Mutations in a minibinder against a DUF3168 domain-containing protein

Target, a DUF3168 domain-containing protein: MEESLISAIGRALPGVDVYHDFAPEEAEFPLVIVQRVGGAGCLFLDHNDDGYEVRFSVSVWDVDRLGAVEKSRAVERSVLDSLEGYALSAADAVVLDDGRRGMVQDFVFMTV

Starting binder: SNAIMLKSRESGLGVWIEPDPERNIYRLEIVAGKRGWPGILDPDGNLTAPERAADYLFDLIRDHEEVFFAALPPAARRAMRRFYEAYRPIRRRR

Backbone model:
């Protein structure tokens, strides 16, 4: 699942570095950070089975607002088009102390 | 993890339910298709969420009432039942 998510991000943003959990202090923008932030057992109310869902936080960071927004939208499109899952809430905008920008979007995927 | 996901394959509706005992609330993500919305449910059944998300949650419960409530631990069941009963006249008007 994590590999598939990273692959979808790579297709959306060729040449942009993708990091697990954190980026090194010297990492150049733009970049993407992927972090597993949760999971839950899934009970299907209309079927006699169960599953498990995992939640990932995907944050896109760039030097300005337009870059972060455009890249975040591209990631969302690629992920939702190529993986079976859903986006939680709208992407949240973040401003760093030096004026650089981030967009944080959570996604949830079923694992089998 | 204390979270549980209850889903319908047919409708694509679902709810992710995670207790937050320090704040005495349940954190919800209410799902329809490829989108989810956050919600907060307190023990008295008050739901803070976008109106359409509340409608989706109500519809999920209405369509699967017995199985839905049977799947919940007792405290969450009580809170969710209070929401469901209180929201019924609101949902009916739409």
């Amino acid at each position: 699942m994590e590999e598939s998510l990273i692959s979808a991000i790579g297709r959306a943003l060729p040449g942009v570095d993708v990091y697990h959990d954190f980026a090194p202090e010297e990492a150049e923008f733009p970049l993407v950070i992927v972090q597993r932030v949760g999971g839950a057992g899934c009970l299907f109310l209309d079927h006699n089975d169960d599953g498990y869902e995992v939640r990932f936080s995907v944050s896109v960071w760039d030097v300005d607002r337009l870059g972060a927004v455009e890249k975040s939208r591209a990631v969302e499109r690629s992920v939702l088009d190529s993986l079976e899952g859903y986006a939680l809430s709208a992407a949240d905008a973040v401003v760093l102390d030096d004026g650089r920008r981030g967009m944080v979007q959570d996604f949830v995927f079923m694992t089998v | 993890s204390n979270a549980i996901m209850l889903k319908s394959r047919e409708s694509g509706l679902g709810v992710w339910i995670e207790p937050d005992p320090e704040r005495n609330i349940y954190r919800l993500e209410i799902v329809a298709g490829k989108r989810g919305w956050p919600g907060i449910l307190d023990p008295d059944g008050n739901l803070t969420a976008p109106e359409r998300a509340a409608d989706y949650l109500f519809d999920l419960i209405r369509d699967h009432e017995e199985v839905f409530f049977a799947a919940l631990p007792p405290a969450a069941r009580r809170a969710m039942r209070r929401f469901y009963e209180a929201y019924r006249p609101i949902r009916r008007r739409r």

All structures and binding outcomes here come from prediction, and none has been measured.

1. The binder mutations K34M and A71L put the first mutant far behind the starting design, the current lead, in the prediction. Loop residue K34 originally hydrogen-bonds to the backbone of target L80 and pairs its own backbone with target A87, while helical A71 grazes target L43. The mutant has no reliable pose to show which change is responsible.

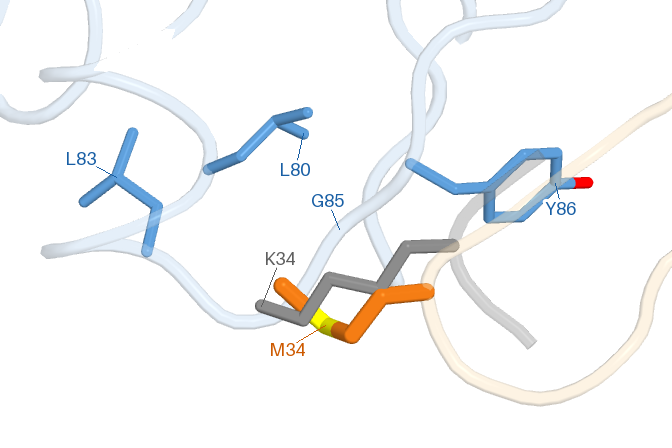
Binder mutation K34M beside target L80, L83, G85 and Y86, with the old side chain gray, the new one orange and target residues blue. Only one of the repeated predictions is pictured each time, with dashes for its possible hydrogen bonds; the description keeps to bonds found in a majority of the models.

2. With A3V and E10G, predicted affinity is essentially unchanged, and the current lead stays. Both loop positions seem tolerant: V3 only brushes target A40, and G10 keeps the backbone hydrogen bond to target D46. Removing the like charge beside D46 brings no net gain in this pair.

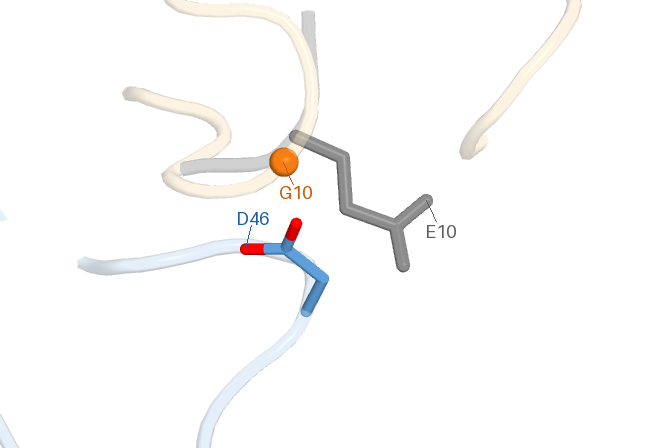
Binder mutation E10G beside target D46.

3. M5L with F68K is predicted to impair binding and is dropped. In the binder's first strand, L5 still packs against target C42 and E53 and pairs with L43, but loses the backbone bond to G41. On the helix, K68 lies against target L45, which binder V67 no longer contacts. The weaker pairing or a charge beside leucine could be responsible.

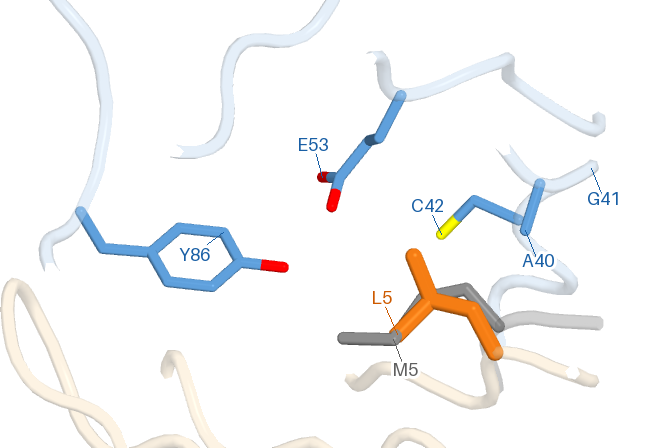
Binder mutation M5L with target A40, G41, C42, E53 and Y86.

4. H64D comes out level in the prediction and is not kept. The helical histidine rests on target L45 and D46, and aspartate retains the L45 contact while placing a like charge near D46. This site apparently tolerates the extra acid.

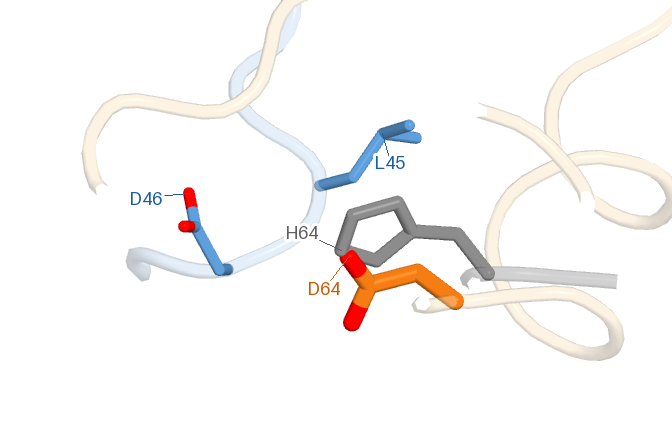
Binder mutation H64D beside target L45 and D46.

5. Combining R9S and R35K makes little predicted difference, so the current lead stands. Loop residue S9 gives up arginine's packing on target F44 and H47 and its salt bridge to D49, but hydrogen-bonds to H47 and keeps the backbone bond to D46. In the fourth strand, K35 preserves the salt bridge to target E76, suggesting that either positive side chain serves.

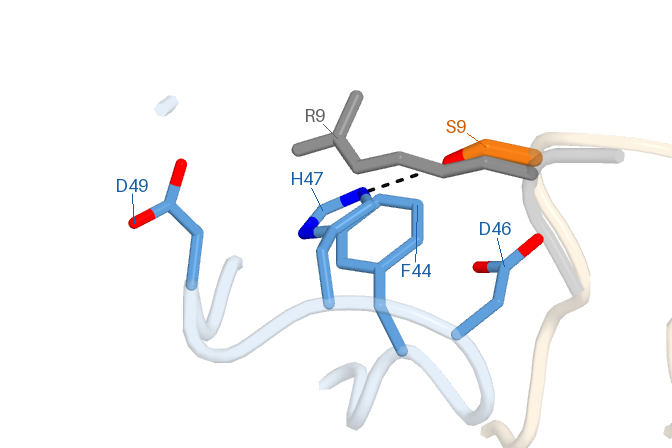
Binder mutation R9S with target F44, D46, H47 and D49.

6. Predicted affinity increases with V67A and F68M, and this mutant becomes the current lead. Before and after, helix position 67 packs against target L45 and position 68 only grazes it. A smaller residue beside a flexible one may seat the helix better, but the contacts do not explain the gain.

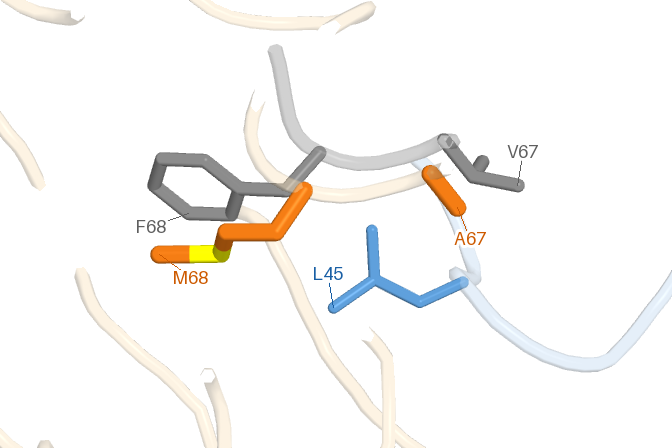
Binder mutations V67A and F68M beside target L45.

7. The S8M and V31A mutant comes out behind in the prediction and is set aside. At the end of the first strand, methionine replaces serine's hydrogen bond to target D46 with simple packing, plausibly a poor trade beside a carboxylate. In the third strand, A31 still meets target Y86, though with a smaller side chain. Either change could contribute.

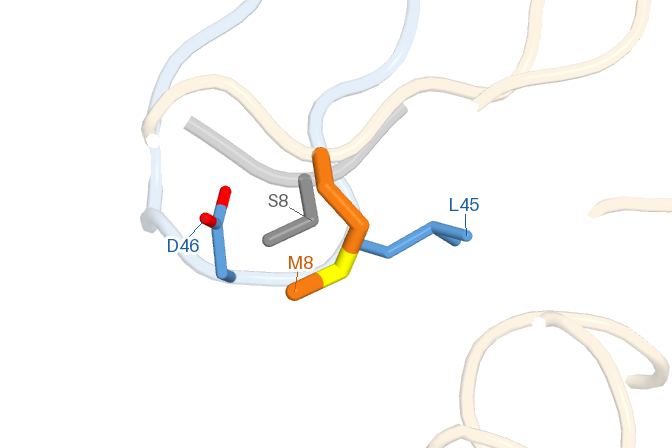
Binder mutation S8M beside target L45 and D46.

8. M5H with K7H leaves predicted affinity about the same and is not adopted. Both histidines preserve the backbone pairing with the target strand and reach target M110. H7 loses lysine's salt bridge to target E53, while binder H5 and W16 gain hydrogen bonds to that glutamate, which may compensate.

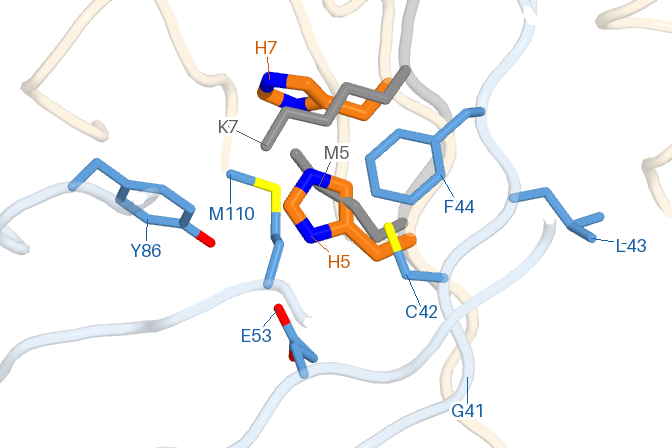
Binder mutations M5H and K7H with target C42, F44, E53, Y86 and M110.

9. With V31I and L60F, predicted affinity decreases, and neither is kept. I31 still packs against target Y86, as helical F60 does against target L45, but binder M5 loses its Y86 contact. The extra bulk may disturb packing that already fits.

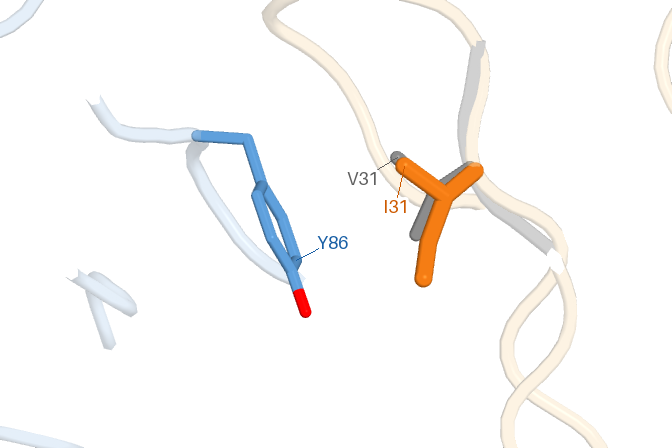
Binder mutation V31I beside target Y86.

10. K7V with R35L falls far behind in the prediction, with no dependable pose, and is dropped. Hydrophobic side chains replace the binder's salt-bridge partners for target E53 and E76. Since the E53 bridge is dispensable in mutant 8, suspicion falls on the lost charge near E76 or on valine's short reach toward target F44.

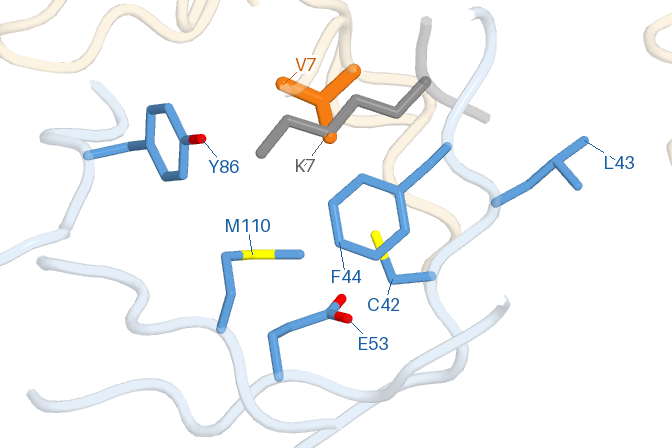
Binder mutation K7V with target C42, F44, E53, Y86 and M110.

11. G33N is predicted to impair binding, so glycine stays. This loop glycine grazes target Y86, whereas asparagine makes no lasting contact. Binder M5 also loses its packing on Y86, and binder E29 its salt bridge to target R55. The loop may need glycine's backbone freedom to position the surrounding strands.

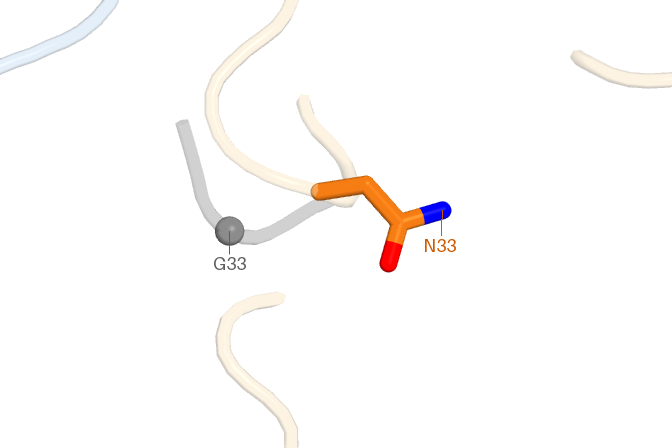
Binder mutation G33N, with no target residue near enough to be drawn.

12. K34D is predicted to improve binding and gives the new current lead. Aspartate loses lysine's hydrogen bond to the backbone of target L80, yet still packs against that residue and pairs with target A87. Binder E29 gains a hydrogen bond to target Y86. The short side chain may favor a loop shape that better aligns the adjoining strand.

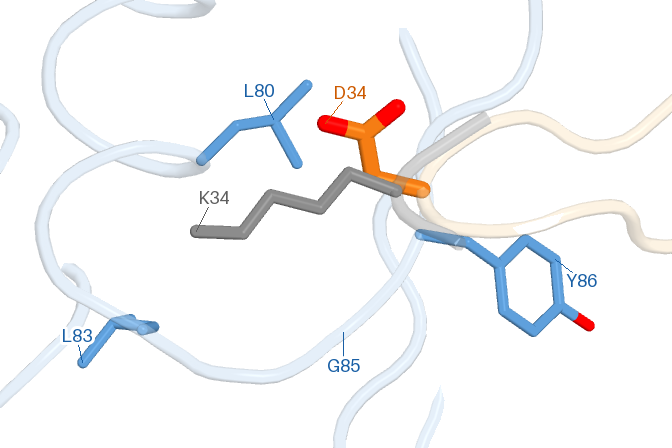
Binder mutation K34D with target L80, L83, G85 and Y86.

13. Introducing M5L with the reversion D34K decreases predicted affinity, and the current lead is retained. K34 hydrogen-bonds to the backbones of target L80 and L83, but the bond from binder E29 to target Y86 disappears. L5 lacks methionine's contacts with target G41 and Y86. Undoing the previous gain could explain the result without any penalty from leucine.

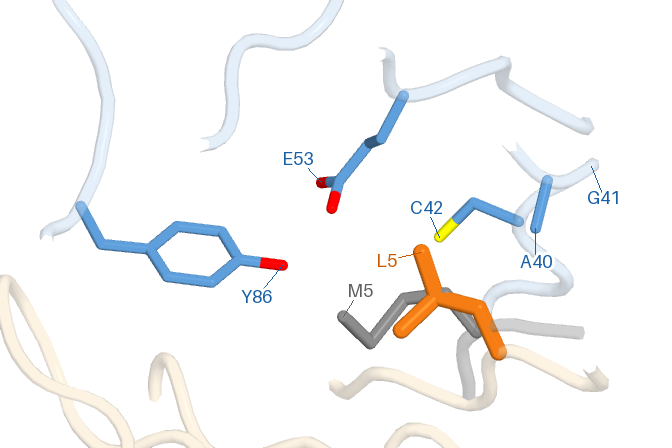
Binder mutation M5L with target A40, G41, C42, E53 and Y86.

14. Paired with K7Y, M5L comes out ahead in the prediction, and this mutant becomes the current lead. Here L5 keeps its backbone bonds to target G41 and L43 and packs against C42, E53, Y86 and M110. Y7 gives up the salt bridge to target E53 and packs on F44 and M110, a nonpolar patch suited to a ring. Binder W16 now hydrogen-bonds to E53, and binder R9 switches its salt bridge from target D49 to E84. Mutant 8 shares several of these changes without a gain, so the closer hydrophobic match of this pair may be what matters.

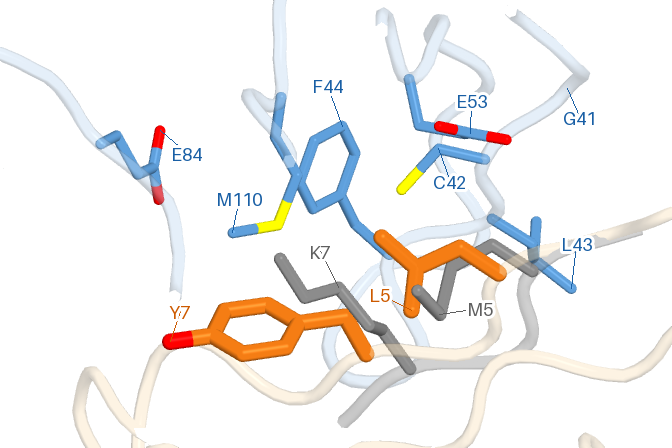
Binder mutations M5L and K7Y with target C42, F44, E53, E84 and M110.

15. Predicted affinity decreases sharply with E29N and A71V, and both are discarded. In the third strand, E29 forms a salt bridge with target R55, hydrogen-bonds to Y86 and packs on Y86 and L88. The shorter, neutral asparagine merely brushes L88, a likely cause of the decline. However, V71 now packs against target L43, and the other enlargement at this position, in mutant 1, also accompanies a large loss.

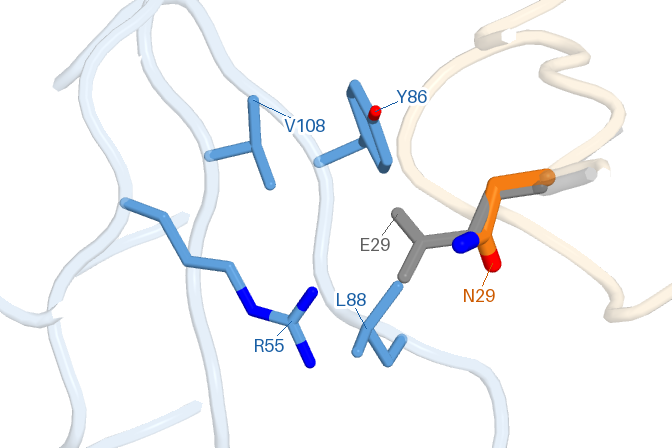
Binder mutation E29N with target R55, Y86, L88 and V108.

16. L6M with V31E is predicted to impair binding severely and is not carried forward. In the current lead, L6 packs against target L43 and L45, and V31 against target Y86. A carboxylate in place of that valine may be costly to bury, but without a trustworthy pose the two effects cannot be separated.

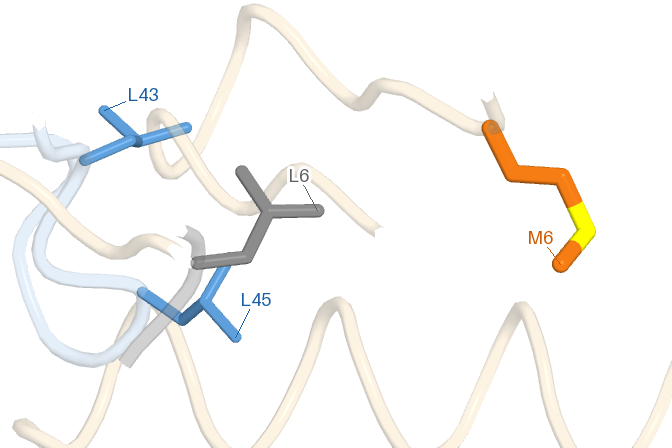
Binder mutation L6M beside target L43 and L45, with the mutant overlaid on the earlier design's pose.

17. The R9F and W16Y mutant comes out behind in the prediction, leaving the current lead in place. F9 retains the contacts with target F44 and D46 but cannot form the salt bridge to E84. In the second strand, Y16 still packs on target E53 but loses tryptophan's hydrogen bond to it and the packing on R55. Either lost polar interaction could matter.

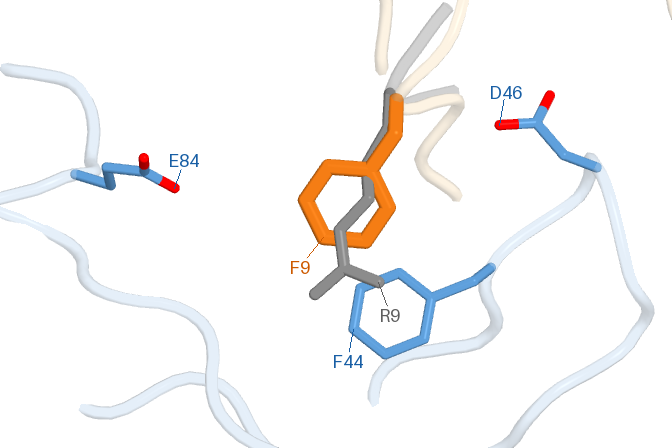
Binder mutation R9F with target F44, D46 and E84.

18. W37L greatly decreases predicted affinity, yields no credible pose and is dropped. W37, in the fourth strand, only grazes target L88, so direct contact does not explain the loss. The large ring may instead support the binder's fold around R35 and G36.

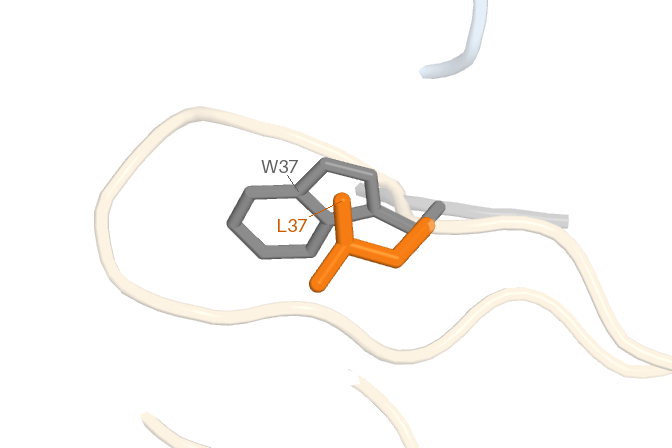
Binder mutation W37L, with no target residue near enough to be drawn.

The best design is mutant 14, which carries M5L, K7Y, K34D, V67A and F68M. It comes out far ahead of the start in the prediction, with a confidently modelled interface.

Final binder: SNAILLYSRESGLGVWIEPDPERNIYRLEIVAGDRGWPGILDPDGNLTAPERAADYLFDLIRDHEEAMFAALPPAARRAMRRFYEAYRPIRRRR

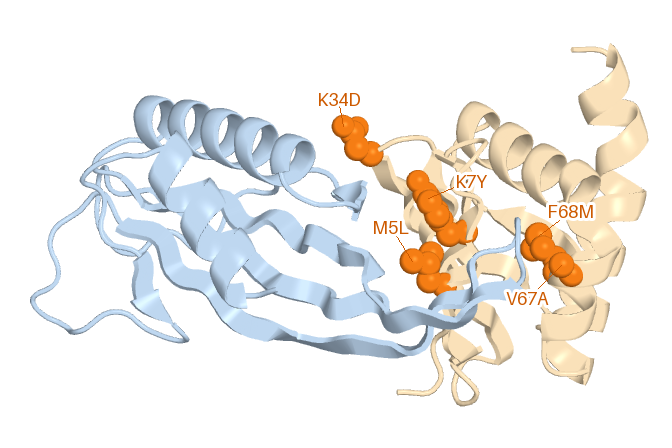
The final complex, with the target pale blue, the binder pale orange and side chains that differ from the start as orange spheres.

The predictions favor a binder that pairs backbones with the target at two places: binder positions 5 and 7 along target G41, L43 and L45, and positions 34 and 36 at target A87. Nonpolar side chains suit the neighbouring surfaces. Binder L5 and Y7 together cover target C42, F44 and M110, binder V31 meets target Y86, and binder L6, L60 and M68 gather around target L45, with the small A67 alongside.

The favored polar partners are an acid at binder position 29 for target R55 and Y86, a positive residue at 35 for E76, serine at 8 for D46, and tryptophan at 16 for E53. Most evidence for these comes from paired mutations. Single mutations give firmer support to binder G33, D34 and W37, which may work by shaping the binder itself.

The predictions argue against replacing G33 or shrinking W37. More tentatively, they disfavor removing the charge at binder positions 29 or 35, adding charge at 31 or 68, and adding bulk at 60 or 71.